# Designing a nanobody against a carboxymuconolactone decarboxylase family protein

Target, a carboxymuconolactone decarboxylase family protein from Bacilli: MSKRILETEGDNLKIILGEQGFKDMLSIDGIYEDIKEYLLAIPGSIYDRPGLGLKYKEMVAITSLLTQGASEKLLKSHIQGGVNAGLTREEIVECLIQCIPYVGFPRVITAMRASFDVLYE

Starting nanobody, numbered sequentially along its chain: QVQLQESGGGLVQPGGSLRLSCAASGSTSNILFMGWYRQVPGKERELVATIMILGVTKFADSARGRFTISRGNAKNTVYLQMNNLKPEDTAVYYCWSRALGSDKTDTWGQGTQVTVSS

Folding the sequences together gives this model.
């Protein structure tokens, strides 16, 4: 059975974003309907690809975002996504520490700060 | 196991300052958070301040701007500098730590009394 490339219900993306985050993404005022479809279809289908477990996909997402200097708000949502996908809090901390030799302390400190509430819980 | 030893509590006048210290010993390599909670009789313990690895800190609203938290030269020691103390800061202050390893294993000190009174 074949499946169209961008066809997805977004189940894994919903796990990553959480119920409220997923709803917020699709309810942004002023955004065109086709852009909302892309916000579901593109990341949703990529998160659905076989071959890499969801928690490892989210580890890649977290490290990519921190490397480019993403905001603490965006980092926090994806760090929570890591927990949702099955990363332990220890795995998250070690993932961030592993970035230090390649990204430097400032970006990792920003990501660690963004992780505070998720790690504290 | 982690053991926490607090010191520095006492009696102080309003507007005064105190410095609490907490030394951790034992299996300390996995400590993610260290910090301070306080408890007024009849109420739940509440977070005052915490410091995590890489020096990230967080404060309760009531402490922000008046208290600072820092690590000592020995990395397993933290200090709470409390300035401009008010009668409502009167409480038992507990050192607290939480280790890595996802068990959320909390360790508590025995507590030190801080009394702010004229």
């Amino acid at each position: 059975m074949s499946k169209r490339i961008l066809e997805t219900e977004g189940d894994n993306l919903k796990i990553i974003l959480g119920e409220q985050g997923f709803k917020d993404m699709l309810s942004i005022d002023g955004i065109y309907e086709d852009i909302k479809e892309y916000l579901l279809a593109i990341p949703g289908s990529i998160y659905d690809r076989p071959g890499l477990g969801l928690k490892y996909k989210e580890m890649v997402a977290i490290t990519s975002l921190l490397t480019q200097g993403a905001s603490e708000k965006l980092l926090k949502s994806h760090i929570q996504g890591g927990v949702n996908a099955g990363l332990t809090r220890e795995e998250i901390v070690e993932c961030l520490i592993q970035c230090i030799p390649y990204v430097g302390f400032p970006r990792v400190i920003t990501a660690m700060r963004a992780s505070f509430d998720v790690l504290y819980e | 196991q982690v053991q926490l030893q607090e010191s520095g509590g006492g009696l102080v006048q309003p507007g005064g300052s105190l410095r609490l210290s907490c030394a951790a010993s034992g299996s300390t390599s996995n400590i993610l958070f260290m910090g301070w909670y306080r408890q007024v009789p009849g109420k739940e313990r509440e977070l005052v301040a915490t410091i995590m690895i890489l020096g990230v800190t967080k404060f309760a609203d009531s402490a922000r701007g008046r208290f600072t938290i820092s690590r000592g030269n020995a990395k397993n020691t933290v200090y709470l500098q409390m300035n401009n103390l008010k009668p409502e800061d009167t409480a038992v202050y507990y050192c607290w730590s939480r280790a890595l390893g996802s068990d959320k294993t909390d360790t508590w000190g025995q507590g030190t009394q801080v009394t702010v009174s004229s």

All structures and binding outcomes here are computed predictions, with no measured affinities behind them.

## 1. M52L/I53F

Problem: In the binder's CDR2, Met52 rests against target Met112 and Phe116, and Ile53 against Met112. Is predicted binding lost with M52L/I53F?

Solution: Yes, it declines sharply, and the mutant has no reliable pose. Branched leucine or bulky phenylalanine may fit poorly beside target Met112. The starting nanobody remains the parent sequence, the best design so far.

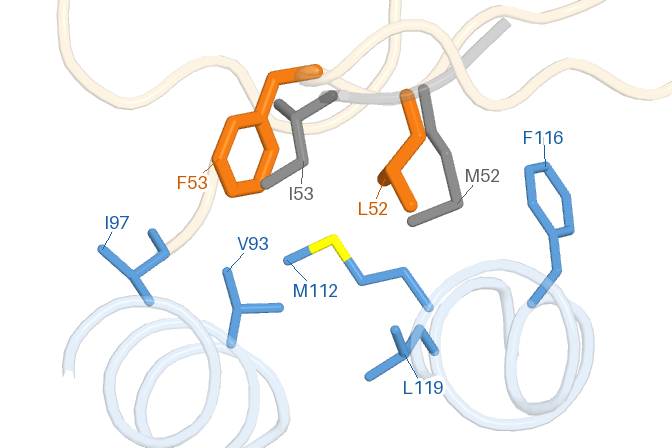
M52L/I53F near target Met112 and Phe116, with old side chains gray, new ones orange and target residues blue. These views use one predicted model apiece and draw its polar contacts as dashes; the text goes by what most predictions agree on, which may be fewer bonds.

## 2. L54F/V56L/D103E

Problem: Binder Leu54 touches target Phe105, Ile109 and Met112, while Val56 touches Met112 and Arg113. CDR3's Asp103 has no steady partner. Would L54F/V56L/D103E be a predicted upgrade?

Solution: No, more of a wash, so the parent sequence stays. Phe54 keeps the same partners, Leu56 adds target Phe116, binder Leu32 gains target Val93, and Glu103 remains unengaged. This greasy patch seems to accept larger side chains without clearly rewarding them.

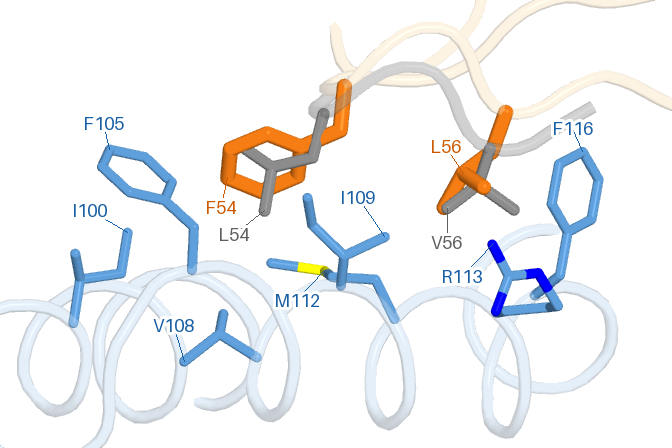
L54F/V56L beside target Phe105, Ile109, Met112, Arg113 and Phe116.

## 3. M52A/I53F/A99E

Problem: Binder Met52 and Ile53 share target Met112, while Ala99 makes no lasting contact. Does M52A/I53F/A99E hold the target more firmly in the model?

Solution: No, far less firmly, with no dependable pose. I53F is shared with mutant 1, suggesting crowding by the ring, but both mutants also give up Met52.

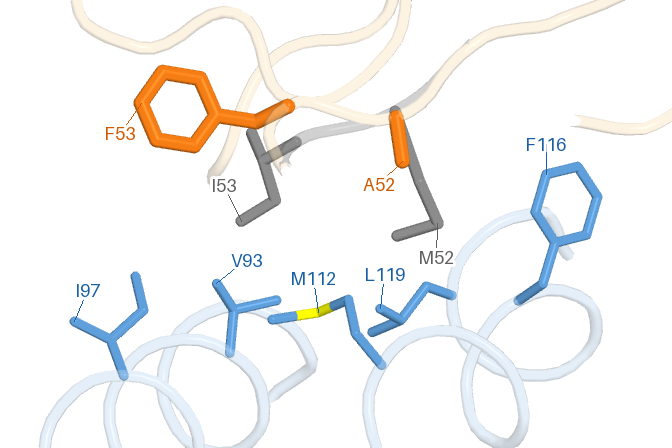
M52A/I53F overlaid on the parent pose, near target Met112 and Phe116.

## 4. T50S/L54F

Problem: Binder Thr50 leans on target Phe116, and Leu54 on the patch around Phe105. Is predicted binding lost with T50S/L54F?

Solution: Yes, it drops steeply, and the placement is uncertain. Since mutant 2 tolerates L54F, suspicion falls on T50S, which removes a methyl group that may support the packing against target Phe116.

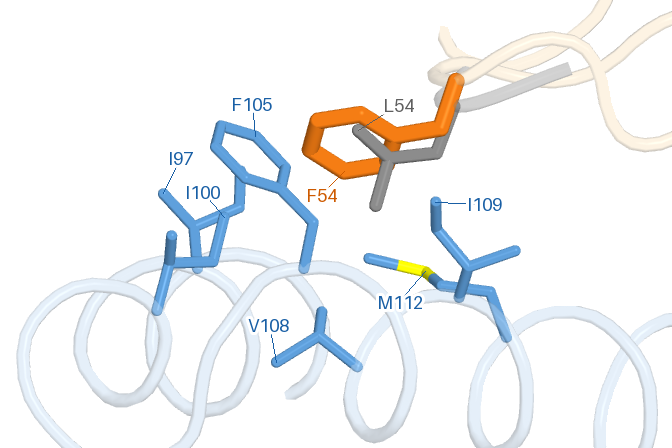
L54F near target Phe105, Ile109 and Met112.

## 5. F33I/W96I/R98K

Problem: CDR1's Phe33 contacts target Phe116, Leu119 and Tyr120. In CDR3, Trp96 presses against that tyrosine and Arg98 hydrogen-bonds to its backbone. Suppose someone swaps in F33I/W96I/R98K. Is that a predicted upgrade?

Solution: No, a large downgrade, without a credible pose. Trading broad rings for isoleucine and arginine for lysine probably dismantles the cradle around target Tyr120.

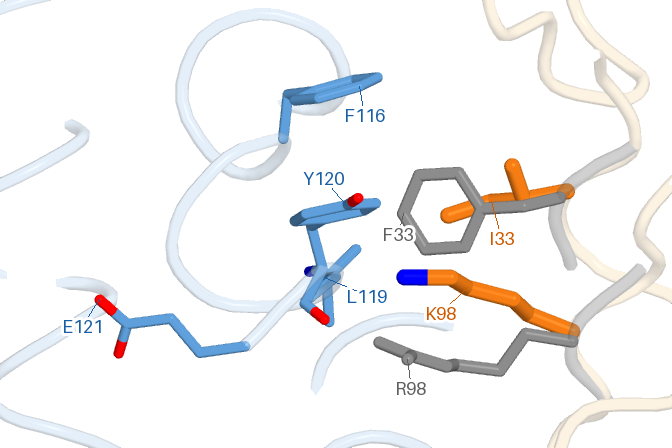
F33I/R98K overlaid on the parent pose, near target Phe116, Leu119 and Tyr120.

## 6. N30R/L54F/V56L/K104R

Problem: CDR1's Asn30 has no steady partner, Leu54 and Val56 flank target Met112, and CDR3's Lys104 touches target Glu121 and hydrogen-bonds to its backbone. Is the target predicted to be bound more firmly with N30R/L54F/V56L/K104R?

Solution: Yes, more firmly, and this becomes the parent sequence. Arg30 forms a salt bridge with target Glu90. Arg104 hydrogen-bonds to the target backbone at Tyr120 and Glu121, and lies against target Arg89 despite their like charges. Phe54 and Leu56 pack as in mutant 2, while binder Leu32 gains target Val93 and Thr50 gains Tyr120. Because mutant 2 was neutral, one or both arginines probably supply the gain.

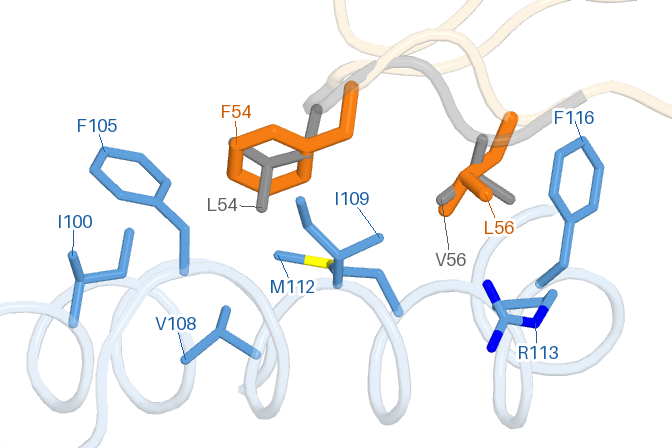
L54F/V56L against target Phe105, Ile109, Met112, Arg113 and Phe116.

## 7. F33W/L56M

Problem: Binder Phe33 covers target Phe116, Leu119 and Tyr120, and Leu56 spans Met112, Arg113 and Phe116. Is predicted binding lost with F33W/L56M?

Solution: Yes, it falls heavily, and no trustworthy pose emerges. Tryptophan may overfill a space shaped for phenylalanine, though flexible Met56 could also contribute.

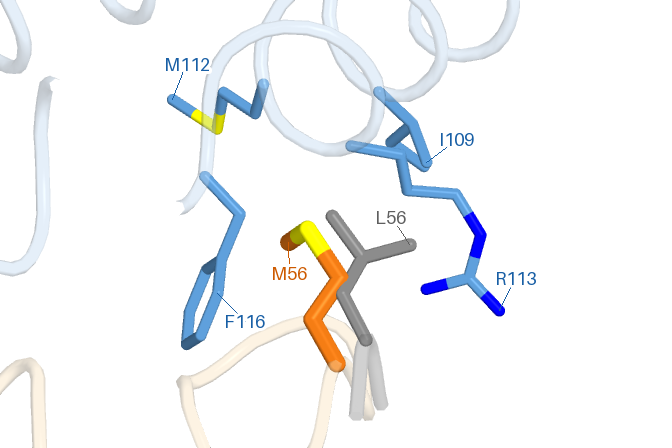
L56M near target Ile109, Met112, Arg113 and Phe116.

## 8. L100G/G101S/D103E

Problem: In the binder's CDR3, Leu100 touches target Arg89, Glu90 and Val93, Gly101 grazes Glu90, and Asp103 is unengaged. Would L100G/G101S/D103E be a predicted upgrade?

Solution: Yes, an upgrade, and the new parent sequence. Gly100 hydrogen-bonds backbone to backbone with target Arg89 and Glu90. Ser101 only brushes target Thr88 and Glu90, Glu103 stays free, and binder Met52 loses target Met112. Removing the side chain plausibly lets the loop approach the helix, although the swaps are not tested separately.

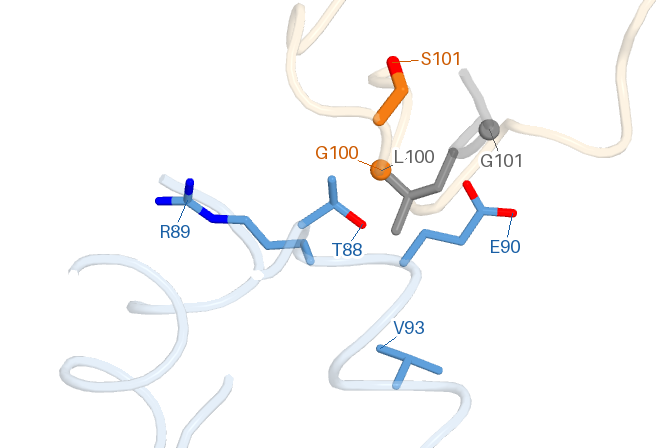
L100G/G101S beside target Thr88, Arg89, Glu90 and Val93.

## 9. T57M/R104H

Problem: Binder Thr57 skims target Phe116, while Arg104 lies against Arg89 and hydrogen-bonds to the backbone from Leu119 to Glu121. Does T57M/R104H give a firmer modelled grip?

Solution: No, a much weaker one, with no settled pose. Shorter, mostly uncharged histidine probably cannot replace arginine at the end of the target chain, though Met57 may share the blame.

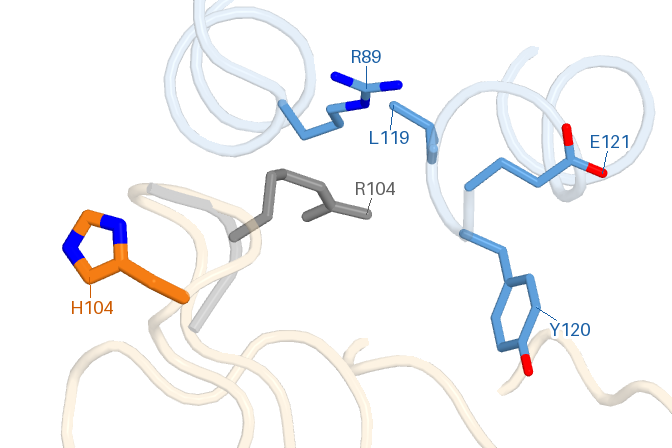
R104H overlaid on the parent pose, near target Arg89, Leu119, Tyr120 and Glu121.

## 10. F33W/F54M/R98W

Problem: Binder Phe33 and Arg98 both engage target Tyr120, and Phe54 meets Phe105, Ile109 and Met112. Is predicted binding lost with F33W/F54M/R98W?

Solution: Yes, it declines severely, and the pose is unreliable. F33W recurs from mutant 7, and Trp98 is unlikely to reproduce arginine's hydrogen bond. The effect of Met54 cannot be separated from these.

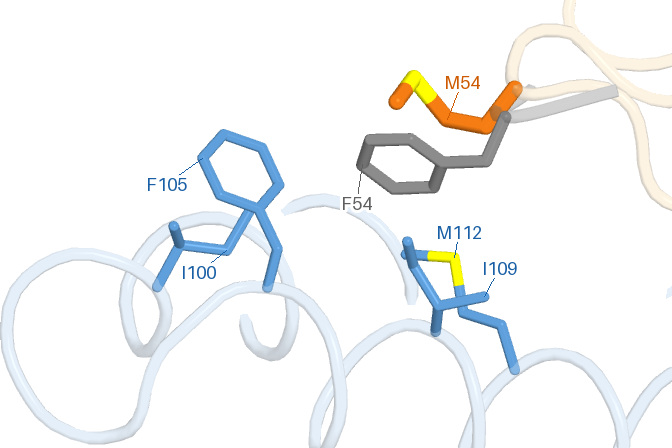
F54M overlaid on the parent pose, near target Phe105, Ile109 and Met112.

## 11. F33V/F54Y/S102T

Problem: Binder Phe33 and Phe54 cover the hydrophobic patches around target Phe116 and Phe105, while Ser102 grazes Thr88. Suppose someone swaps in F33V/F54Y/S102T. Is that a predicted upgrade?

Solution: No, a major downgrade, lacking a convincing pose. Mutants with smaller and larger residues at binder position 33 have now fared poorly, suggesting a close fit for phenylalanine, though each carries other swaps.

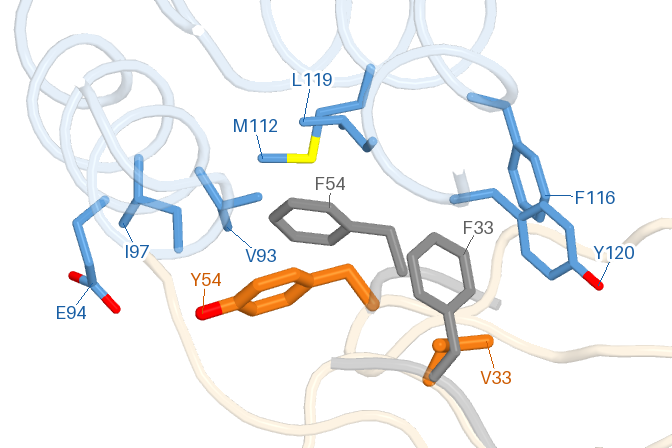
F33V/F54Y overlaid on the parent pose, near target Met112, Phe116, Leu119 and Tyr120.

## 12. R30D/F54Y

Problem: Binder Arg30 pairs with target Glu90, and Phe54 sits among Phe105, Ile109 and Met112. Is the target predicted to be held more firmly with R30D/F54Y?

Solution: No, much less firmly, and its placement is doubtful. Asp30 would face a like charge, and Tyr54 would bring a hydroxyl to an oily surface. Either could explain the result.

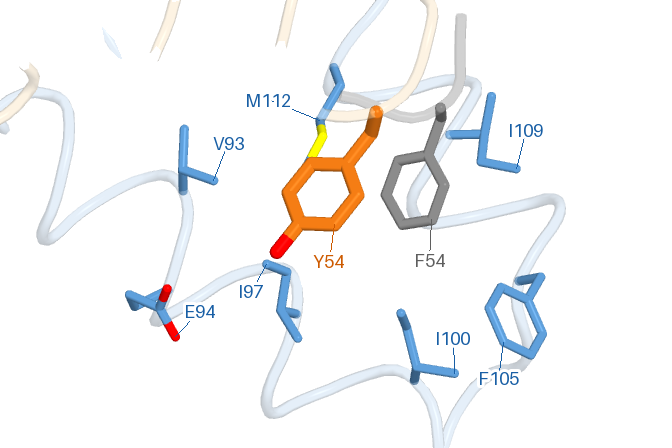
F54Y overlaid on the parent pose, near target Ile100, Phe105, Ile109 and Met112.

## 13. M34I/G55D

Problem: Neither Met34 in the binder's CDR1 nor Gly55 in its CDR2 steadily touches the target. Is predicted binding lost with M34I/G55D?

Solution: No, it is gained, and this mutant becomes the parent sequence. Neither new residue makes a lasting target contact, so contacts do not explain the gain. An effect on loop shape is possible.

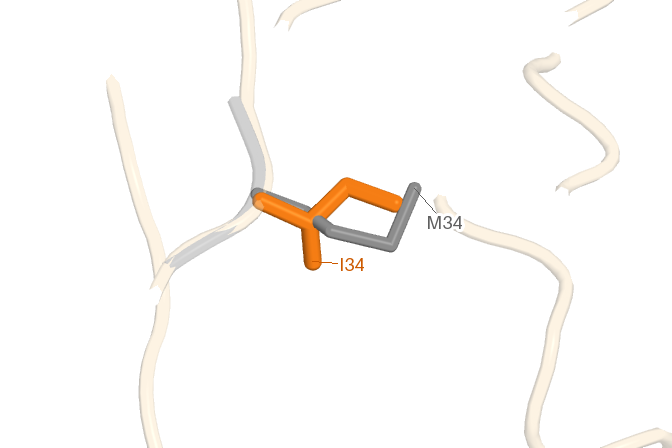
M34I, with no target residue close enough to be drawn.

## 14. R30F/T50S/R98N

Problem: Binder Arg30 forms its salt bridge with target Glu90, Thr50 touches Phe116 and Tyr120, and Arg98 hydrogen-bonds to the Tyr120 backbone. Would R30F/T50S/R98N be a predicted upgrade?

Solution: No, a steep downgrade, with no dependable pose. Phe30 cannot form a salt bridge, Asn98 is probably too short, and T50S is already suspect from mutant 4.

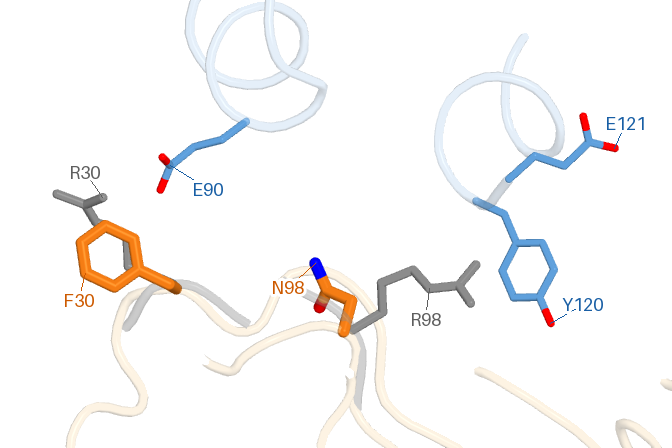
R30F/R98N overlaid on the parent pose, near target Glu90, Tyr120 and Glu121.

## 15. L56H/T57K/G100L

Problem: Binder Leu56 spans target Met112, Arg113 and Phe116, Thr57 skims Phe116, and Gly100 bonds to the backbone of Arg89 and Glu90. Does L56H/T57K/G100L bind more firmly in the model?

Solution: No, far less firmly. His56 loses target Met112, and Lys57 finds no partner. Leu100 touches target Glu90 and Val93 but forfeits the backbone bonds. Binder Met52 regains target Met112, yet Arg30, Leu32 and Thr50 each lose packing. The leucine may prop the loop away from the helix.

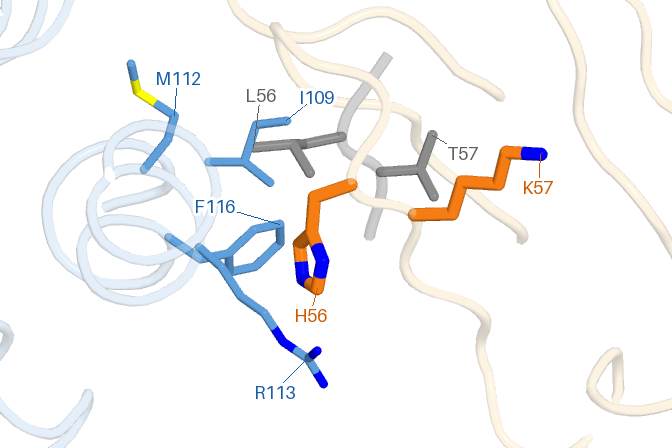
L56H/T57K near target Met112, Arg113 and Phe116.

## 16. S101P/R104K

Problem: Binder Ser101 brushes target Thr88 and Glu90, and Arg104 holds the backbone from Leu119 to Glu121. Is predicted binding lost with S101P/R104K?

Solution: Yes, it declines greatly. Pro101 settles against target Thr88, but Lys104 has no steady contact, Gly100 loses its backbone bonds, and Arg30 stops packing against target Glu90. Proline may distort the loop, while lysine lacks arginine's broad hydrogen-bonding tip.

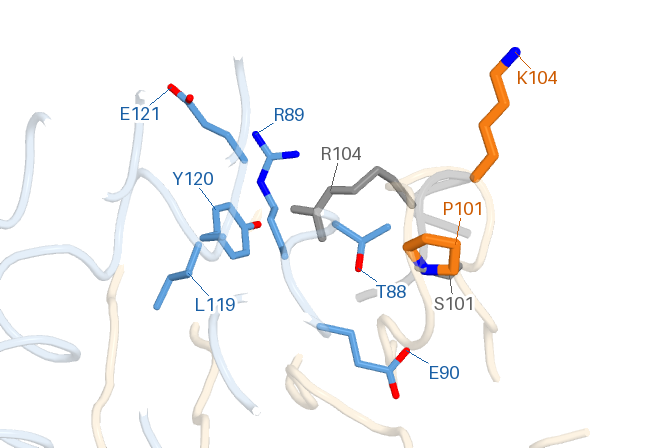
S101P/R104K near target Thr88, Arg89, Glu90 and Leu119 through Glu121.

## 17. R30N/G100L

Problem: Binder Arg30 and Gly100 both engage target Glu90, through side chain and backbone respectively. Suppose someone restores the starting residues with R30N/G100L. Is that a predicted upgrade?

Solution: No, a large downgrade. Asn30 has no partner, and Leu100 trades backbone bonds for packing against target Glu90 and Val93. Binder Leu32 loses target Arg89 and Val93, and Thr50 loses Tyr120. Greasy contact here seems a poor substitute for the polar links.

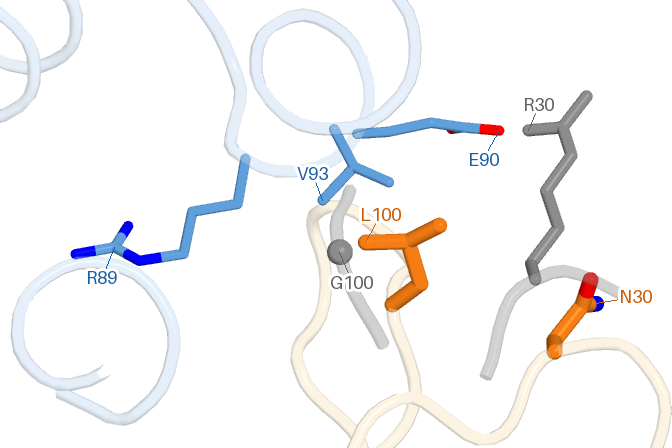
R30N/G100L beside target Arg89, Glu90 and Val93.

## 18. L56I/G100M

Problem: Binder Leu56 rests on target Met112, Arg113 and Phe116, while Gly100 lies along the backbone of Arg89 and Glu90. Is the target predicted to be bound more firmly with L56I/G100M?

Solution: No, much less firmly. Ile56 keeps those partners and adds target Ile109, but Met100 only leans on target Glu90, without backbone bonds, and binder Leu32 loses target Val93. As in mutants 15 and 17, a bulky residue at position 100 is the likelier cause.

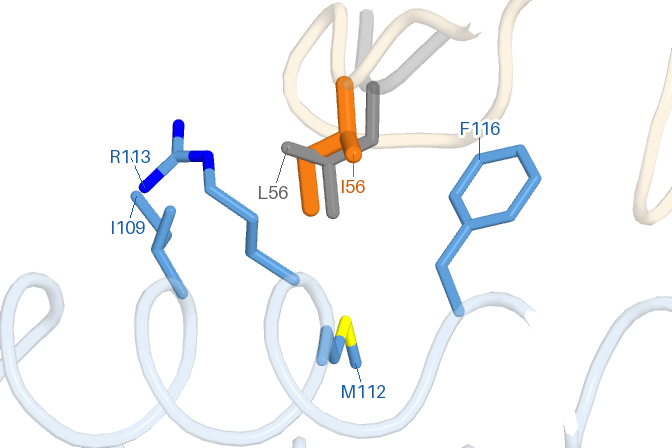
L56I near target Ile109, Met112, Arg113 and Phe116.

## 19. L32F/S102P

Problem: CDR1's Leu32 touches target Arg89 and Val93, and CDR3's Ser102 grazes Thr88. Is predicted binding lost with L32F/S102P?

Solution: Yes, it falls sharply. Phe32 adds target Glu90, but Pro102 has no steady contact. Binder Gly100 loses its bond to target Arg89, Arg104 its bond to Leu119, and Arg30 its packing on Glu90. The ring or the proline may displace CDR3.

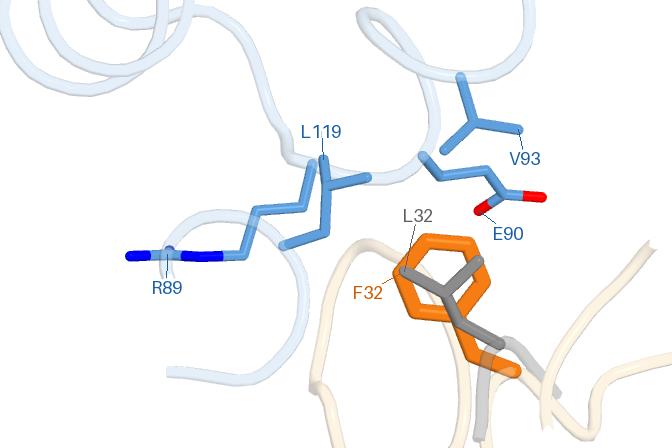
L32F near target Arg89, Glu90, Val93 and Leu119.

## What this target wants from a binder

The best design is mutant 13, which also carries the swaps of mutants 6 and 8. It has a confidently modelled interface and is predicted to bind far better than the start.

Final sequence: QVQLQESGGGLVQPGGSLRLSCAASGSTSRILFIGWYRQVPGKERELVATIMIFDLTKFADSARGRFTISRGNAKNTVYLQMNNLKPEDTAVYYCWSRAGSSERTDTWGQGTQVTVSS

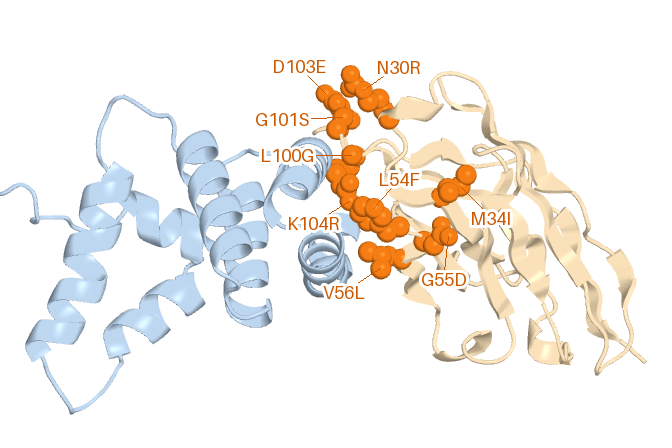
The final complex, with the target pale blue, the binder pale orange and side chains that differ from the start as orange spheres.

The predictions favor well-fitted, mainly hydrophobic cover along the target's last helix. Binder Met52, Ile53, Phe54 and Leu56 cover the stretch from target Phe105 to Phe116, and Lys58 adds a salt bridge to target Asp117. Binder Phe33, Thr50 and Trp96 surround target Tyr120, to which framework Tyr37 and CDR3's Arg98 hydrogen-bond.

At the edges, they favor binder Arg30 opposite target Glu90, Leu32 against Arg89 and Val93, and Gly100 where the backbones meet. Arginine at binder position 104 suits the target's terminal backbone. Ile34 and Asp55 help as a pair, for reasons unknown.

They disfavor mutants that resize binder Phe33, put phenylalanine at 53 or serine at 50, bring polar rings to 54 or 56, add bulk at 100, place proline at 101 or 102, or replace the arginines at 30, 98 and 104. Every mutant combines swaps, so these position-by-position lessons remain inferences.